The target is a bacterial DNA-binding protein. The site is a largely helical surface that mixes aromatic and charged side chains, and the binder is an 82-residue minibinder of three helices.

Target sequence: MDKRKEEANRWLRQAENDLKTAGDMVEKENYNWACFVCQQAAEKALKSVYILRAESSEPVHSLFYLLRGDTKKGLKGIPELQNMTREAQELDKVYIPTRYPNGIPAGIPSEFYTKEDGEKCLRMARKIVGAVKKLF

Starting binder sequence: GEEEERQRKIEELDERIERVFKKQQKNIDDYFEKYGLENNGDLMEFLDSGEASEEAIEEFARHMKEQAEALSELYKKLNKLL

Predicted structure:
Amino acid sequence: MDKRKEEANRWLRQAENDLKTAGDMVEKENYNWACFVCQQAAEKALKSVYILRAESSEPVHSLFYLLRGDTKKGLKGIPELQNMTREAQELDKVYIPTRYPNGIPAGIPSEFYTKEDGEKCLRMARKIVGAVKKLF
Amino acid sequence: GEEEERQRKIEELDERIERVFKKQQKNIDDYFEKYGLENNGDLMEFLDSGEASEEAIEEFARHMKEQAEALSELYKKLNKLL
Repeated sequence: MDKRKEEANRWLRQAENDLKTAGDMVEKENYNWACFVCQQAAEKALKSVYILRAESSEPVHSLFYLLRGDTKKGLKGIPELQNMTREAQELDKVYIPTRYPNGIPAGIPSEFYTKEDGEKCLRMARKIVGAVKKLF
Repeated sequence: GEEEERQRKIEELDERIERVFKKQQKNIDDYFEKYGLENNGDLMEFLDSGEASEEAIEEFARHMKEQAEALSELYKKLNKLL
């Protein structure tokens, strides 16, 4: 069996496990933490493609650059998924500044993220992970 | 010329964005080590179970907020050049 494909599948399975965790976080109303885990899931999925293709992705953690590539770093990108760079930038920015009533400093970020925010992160991450699975 | 200057600005933004991610990865790694977290399931349990102090929760949120603010500005500038 091809060791590289086996390793790539391991990274993709880890991405799917992270998506499950993020879904659980949304169910528990931990929307900001769910968005963080969604970015992690998408990153692992995109890196699984690099592994599958025997291409280097280290030390890149940005979804945007993993998709688009970066000539200076020798990062080739993933040409098939270039239409997802906006979603990648949004997930890279996982934390949205919270609104403070009456000028009082923000409390815990989970208190101000909405269900819609968490579900949007899930949709974007599932879209990226689903697209990655089709490249296998 | 103008195209060379545009490319120079893009490369400068790329480097600034890389530094944001490098710093954030170190912050996350240090946080996981500090609180004995091995994976995102551990993080979820830590933050949700009442084990995390208010200070620990605020520390993680502060890291996320700093990254989001920096990337929002940098991606906005980059997208105008692309």

At the outset, binder helix 1 lies against target His61, Tyr65, Lys72 and Lys73, helix 2 meets target Trp33 and Phe36, and helix 3 reaches target Phe64, Gln89, Asp92 and Tyr95. All structures and binding outcomes here are computed, and none is measured.

The first round puts leucine in place of Lys65 in binder helix 3, and the predicted bond with the target is about as strong as in the starting design. Lysine rests against target Tyr95, whereas leucine meets target Ile104. One packing contact seems to substitute for another, and the starting design remains the current lead.

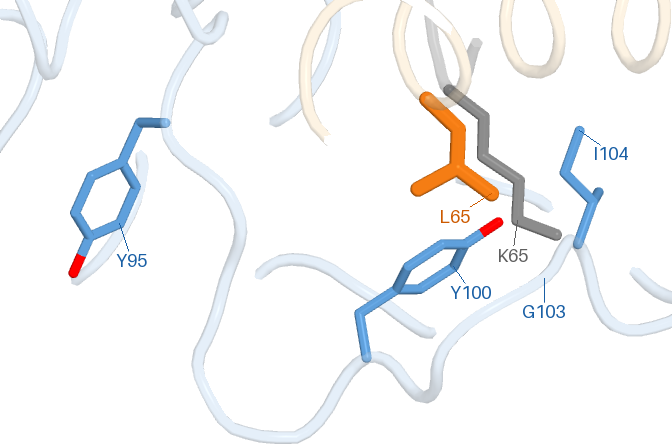
Leucine in place of binder Lys65, with the old side chain gray, the new one orange, and target Tyr95, Tyr100, Gly103 and Ile104 blue. Throughout, dashed lines are the polar contacts of just the one model drawn; the discussion ignores those that don't recur across predictions.

Arginine in place of Tyr75, also in helix 3, likely makes the binder far looser. The tyrosine hydrogen-bonds to target Ser62 and Asp92 and nestles among Phe64, Gln89 and Lys93. The arginine variant cannot be placed reliably on the target, so the value of these contacts is only an inference. Tyr75 stays.

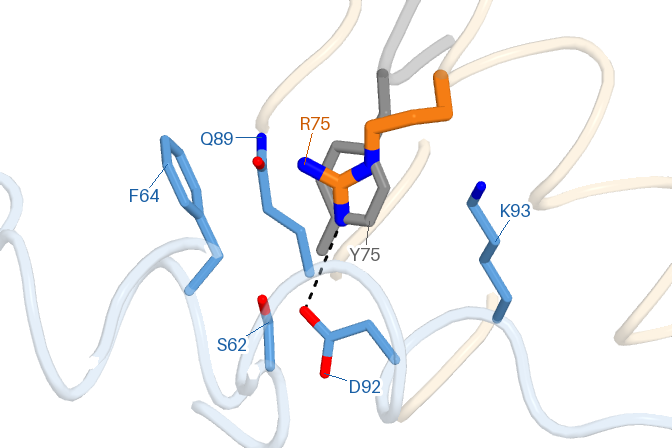
Arginine in place of binder Tyr75, with target Ser62, Phe64, Gln89, Asp92 and Lys93.

The variant with tyrosine in place of Glu18, in helix 1, shows better predicted binding. Glutamate forms a salt bridge with target Lys73. Tyrosine gives up that pairing but still touches the lysine, lies against target Tyr65 and Asp70, and hydrogen-bonds to Asp70. The broad ring probably covers this patch more fully. Elsewhere, binder Glu11 reaches target Lys72, and binder Asn40 and Asp48 gain hydrogen bonds to target Thr98 and Trp33, respectively. This variant becomes the current lead.

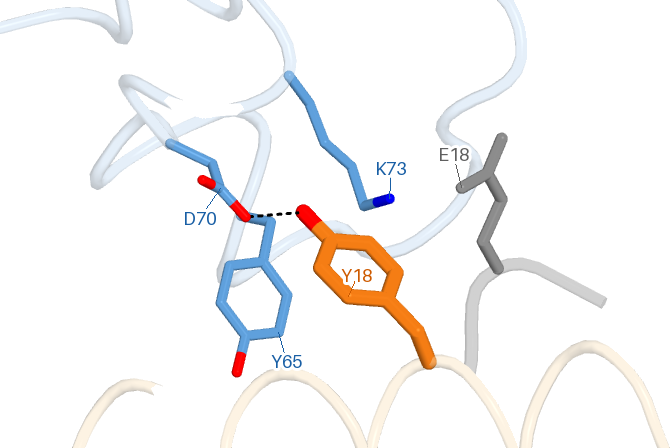
Tyrosine in place of binder Glu18, with target Tyr65, Asp70 and Lys73.

As far as binding goes, aspartate in place of Gln25 in helix 1 is predicted to be highly beneficial. In the current lead, glutamine rests on target Pro97; aspartate keeps that contact and adds a hydrogen bond to target Tyr95. Binder Asn39 now meets target Pro101, and binder Asn40 trades its bond to target Thr98 for a backbone hydrogen bond with Arg99. The gain may owe something to this altered fit along the target loop. Asp25 is carried forward with Tyr18.

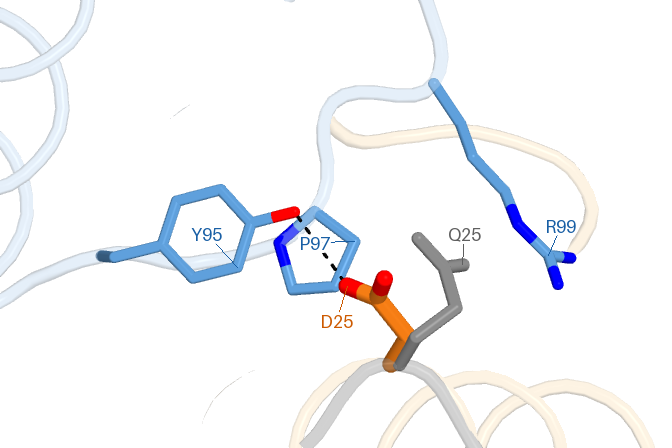
Aspartate in place of binder Gln25, with target Tyr95, Pro97 and Arg99.

With arginine in place of Tyr75, now on this updated lead, predicted binding drops sharply. The contact with target Phe64 and the hydrogen bond to target Asp92 disappear. Arginine still touches target Gln89 but brings its positive charge close to target Lys93, so lost aromatic packing and repulsion plausibly both contribute. The lead keeps its tyrosine.

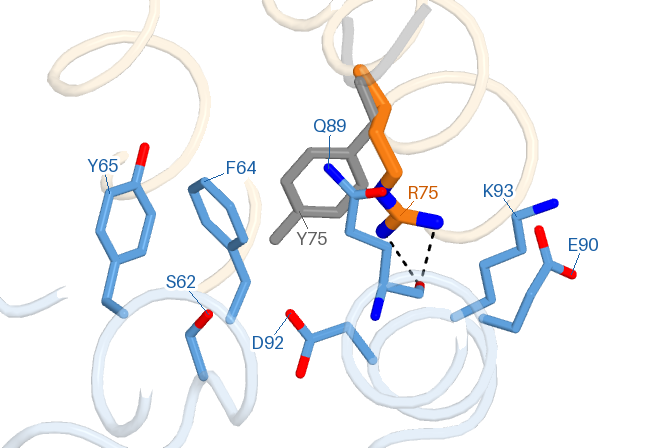
Arginine in place of binder Tyr75, with target residues including Phe64, Gln89, Asp92 and Lys93.

As for glutamate in place of Asp25, the binder is expected to bind about as well as before. Both acids hydrogen-bond to target Tyr95 and lean on Pro97, although binder Gln67 stops packing against that tyrosine. The position appears to have room for an extra methylene group. Asp25 is retained.

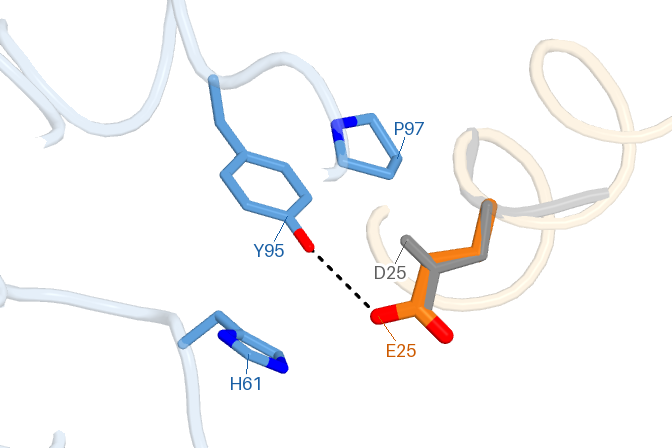
Glutamate in place of binder Asp25, with target His61, Tyr95 and Pro97.

With methionine in place of Glu38, in the loop between binder helices 1 and 2, the computed bond with the target is far weaker than in the current lead. Glutamate only grazes target Arg99, and methionine finds no lasting partner. Elsewhere, the salt bridges from binder Glu11 and Asp29 to target Lys72 and Arg99 are lost, as is the hydrogen bond from binder Asp25 to target Tyr95. The local contacts do not explain so large an effect, and the mutation is set aside.

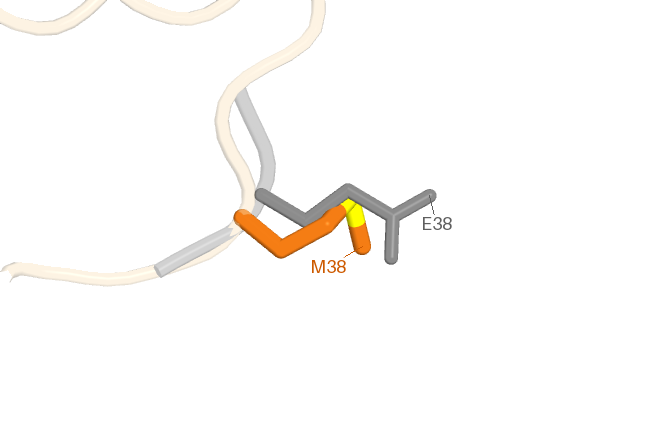
Methionine in place of binder Glu38, with the old binder laid onto the new pose.

Glutamine in place of Asp29, in helix 1, likely makes a much looser binder. Aspartate forms a salt bridge with target Arg99, while the neutral amide makes no steady contact. Binder Phe32 and Asn39 also lose their hold on target Arg99 and Pro101, and binder Asn40 loses its backbone pairing with Arg99. The charge pair may help position this whole stretch of interface. Asp29 stays.

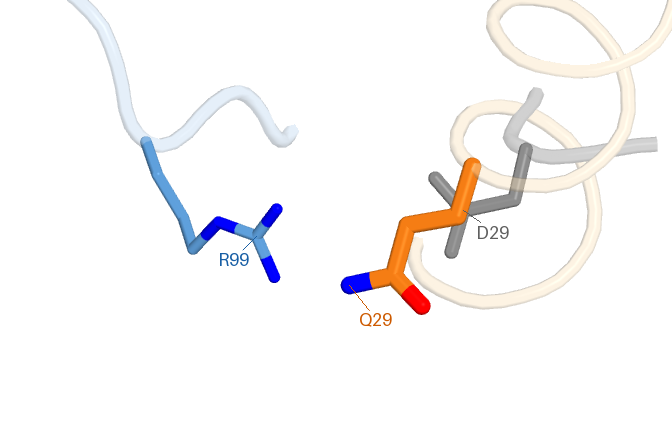
Glutamine in place of binder Asp29, with target Arg99.

The variant with arginine in place of Ala68, in helix 3, shows essentially unchanged predicted binding. Alanine scarcely reaches target Lys93, and the longer arginine lies against it. Any benefit from the added packing may be offset by bringing two positive side chains together. The current lead keeps alanine.

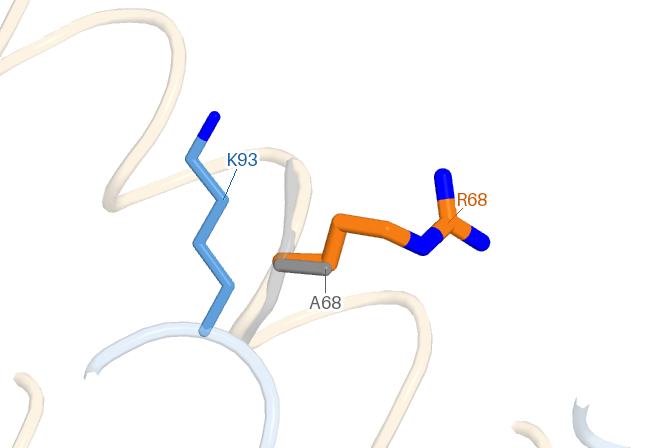
Arginine in place of binder Ala68, with target Lys93.

Leucine in place of Asp29 is predicted to be detrimental to binding. It touches target Arg99 but cannot form the salt bridge, and binder Asn40 loses hydrogen bonds with target Arg99 and Asn102. The remaining packing may explain why leucine costs less than glutamine, but neither neutral residue matches the aspartate, which is retained.

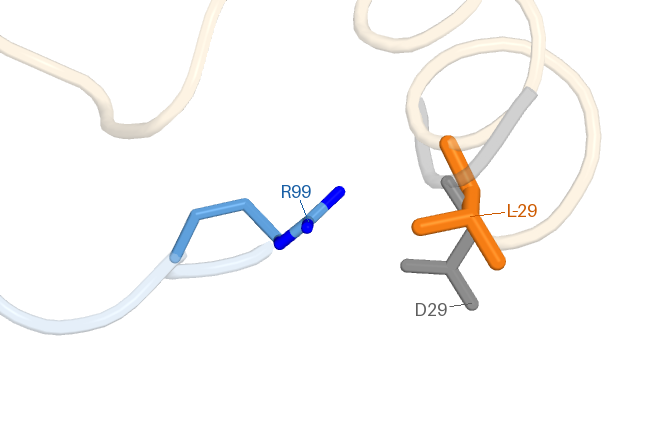
Leucine in place of binder Asp29, with target Arg99.

Given isoleucine in place of Asp48, in helix 2, modelled binding drops steeply. Aspartate hydrogen-bonds to target Trp33 and sits against both that ring and Pro109. Isoleucine keeps only the packing on Trp33, and binder Asn40 loses contact with target Asn102. Even beside a large aromatic residue, a hydrogen-bond acceptor seems more useful here than nonpolar bulk. The mutation is dropped.

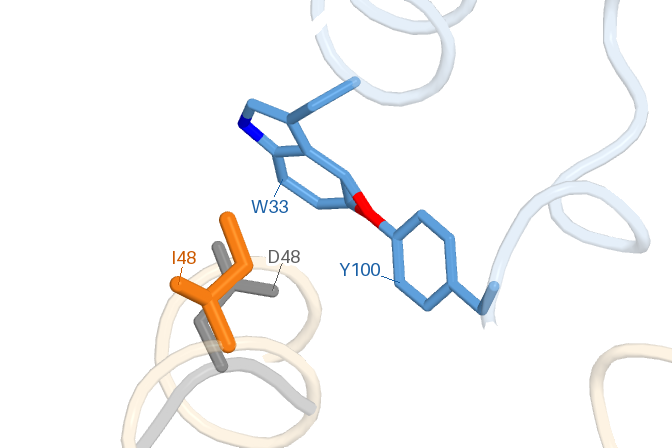
Isoleucine in place of binder Asp48, with target Trp33 and Tyr100 and the old binder laid onto the new pose.

As for phenylalanine in place of Leu43, also in helix 2, the binder is predicted to end up binding worse. Leucine rests on target Trp33, whereas the ring contacts target Ile96. Nearby, binder Asn40 gains target Thr98 but loses Phe36 and Asn102. The larger side chain may disturb how the helix is seated, and Leu43 stays.

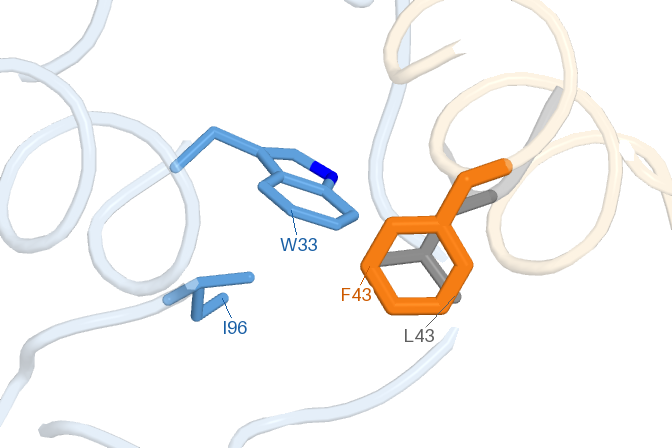
Phenylalanine in place of binder Leu43, with target Trp33 and Ile96.

With aspartate in place of Gly41, near the start of helix 2, the predicted bond with the target is weaker than in the current lead. The backbone hydrogen bond with target Pro101 survives, and the new side chain touches target Pro101 and Asn102 and bonds to the backbone of Gly103. Binder Asn39 and Asn40 gain packing too, though Asn40 loses its hydrogen bond to target Asn102. That loss may matter, but the contacts do not clearly account for the result. Glycine is kept.

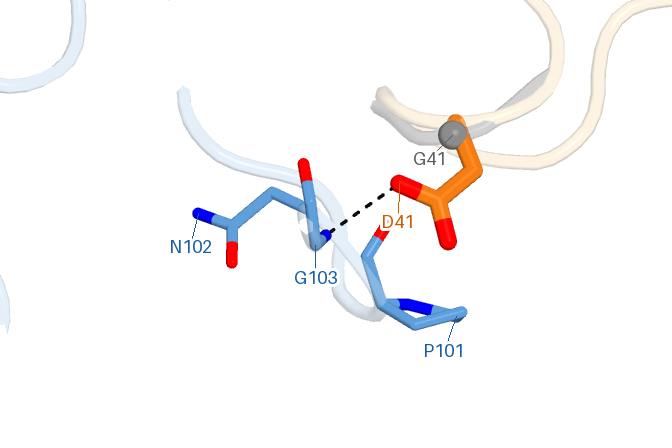
Aspartate in place of binder Gly41, with target Pro101, Asn102 and Gly103.

Leucine in place of Asp25 likely leaves the binder neither tighter nor looser. It stays against target Pro97 without the hydrogen bond to Tyr95, while binder Ala68 gains packing on target Lys93 and binder Gln67 loses it on target Tyr95. Neither the charge nor the hydrogen bond therefore seems essential at position 25, and the local contacts leave glutamine's poorer showing unexplained. The lead keeps Asp25.

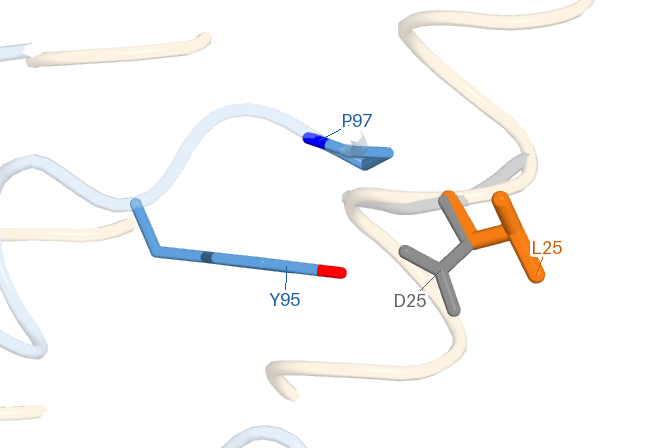
Leucine in place of binder Asp25, with target Tyr95 and Pro97.

The variant with glutamate in place of Asp48 shows poorer predicted binding. The longer acid leaves target Trp33 and Pro109 for Ala106 and Gly107, bonding to the latter's backbone. Binder Asn40 trades hydrogen bonds with target Arg99 and Asn102 for one to the Pro97 backbone. Together with the isoleucine round, this suggests that both reach and polarity matter, and Asp48 stays.

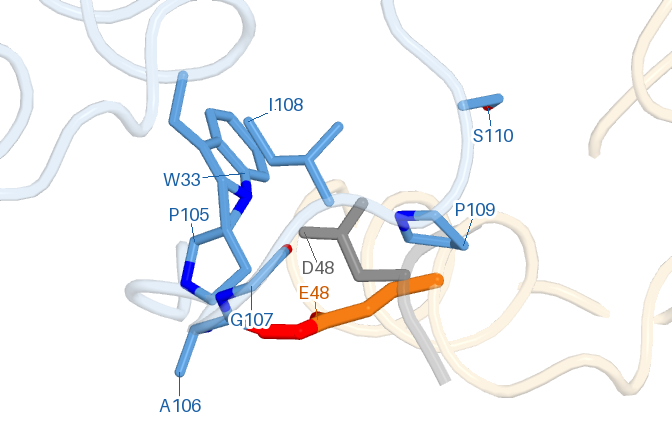
Glutamate in place of binder Asp48, with target residues including Trp33, Ala106, Gly107 and Pro109.

For binding the target, aspartate in place of Tyr18 is computed to be detrimental. It forms a salt bridge with target Lys73, as the original glutamate does, and binder Glu15 gains another with target Lys72. These apparently fail to make up for the ring's packing and its hydrogen bond to target Asp70. Tyr18 is retained.

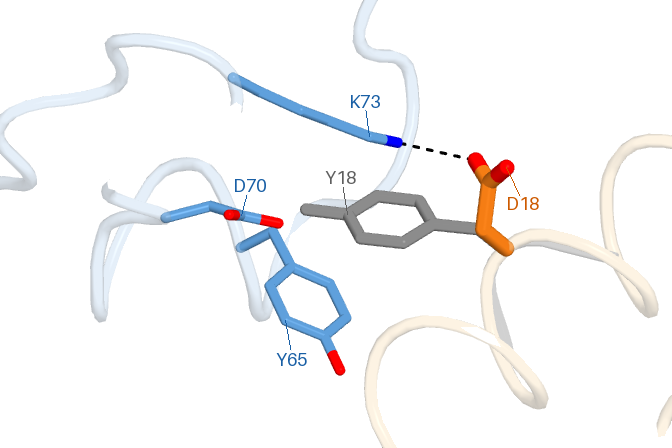
Aspartate in place of binder Tyr18, with target Tyr65, Asp70 and Lys73.

Given lysine in place of Tyr18, predicted binding drops markedly. Lysine pairs with target Asp70 but loses Tyr65 and Lys73, and the binder shifts on the target. Binder Phe21 and Asp25 lose contacts with target Tyr95, and binder Ile28 leaves target Pro97, while helix 3 picks up new packing. Since neither charge matches tyrosine, spanning this patch seems more valuable than a salt bridge to one side of it. The lead is unchanged.

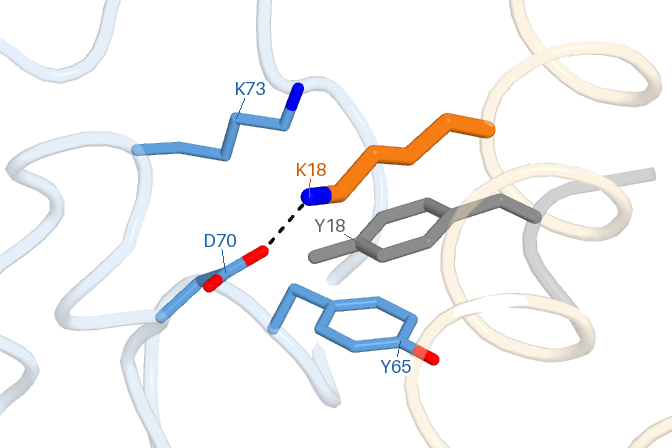
Lysine in place of binder Tyr18, with target Tyr65, Asp70 and Lys73.

As for tryptophan in place of Asn39, in the loop before helix 2, the binder is expected to bind far worse. Asparagine sits against target Pro101, but tryptophan makes no persistent contact. Neighbouring binder Asn40 loses its packing on target Phe36 and hydrogen bonds with Arg99 and Asn102. The bulky ring probably does not suit this closely fitted turn, and the mutation is not kept.

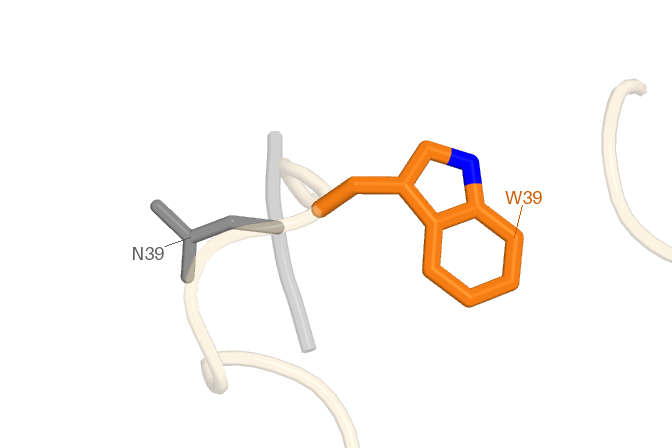
Tryptophan in place of binder Asn39, with the old binder laid onto the new pose.

The best design overall carries tyrosine in place of Glu18 and aspartate in place of Gln25. It is predicted to bind far better than the starting design, and its interface is modelled with confidence.

Final binder sequence: GEEEERQRKIEELDERIYRVFKKQDKNIDDYFEKYGLENNGDLMEFLDSGEASEEAIEEFARHMKEQAEALSELYKKLNKLL

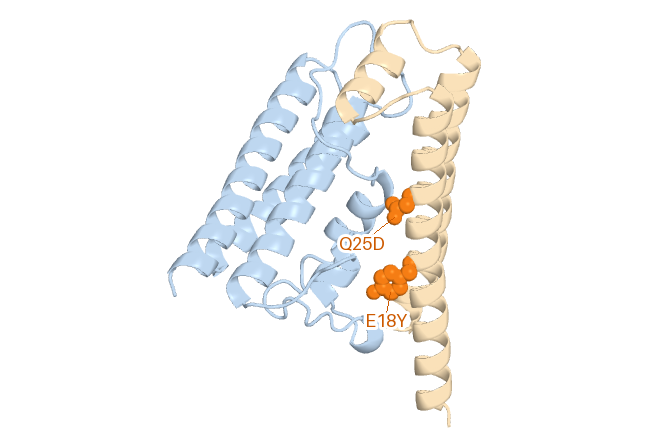
The whole final complex, with the target pale blue, the binder pale orange, and the changed side chains, Tyr18 and Asp25, as orange spheres.

Against this target, the predictions favor aromatic packing on the helical surface combined with precisely placed polar groups along the loop around target Arg99. Tyrosine suits binder position 18, where it spans target Tyr65, Asp70 and Lys73, and position 75, where it meets target Phe64 and bonds to Asp92. Aspartate is preferred at binder position 29, facing target Arg99, and at position 48, facing target Trp33. Binder position 25, over target Pro97, accepts aspartate, glutamate or leucine about equally, while positions 65 and 68 tolerate the replacements tried.

The predictions also favor keeping binder Glu38, Asn39, Gly41 and Leu43 around Asn40, which is never mutated itself but loses hydrogen bonds to the target loop in many weaker variants. The changes to avoid are charged residues in place of the two tyrosines, glutamine at position 25, neutral replacements for the acids at 29, 38 and 48, a longer acid at 48, and added bulk around the start of helix 2.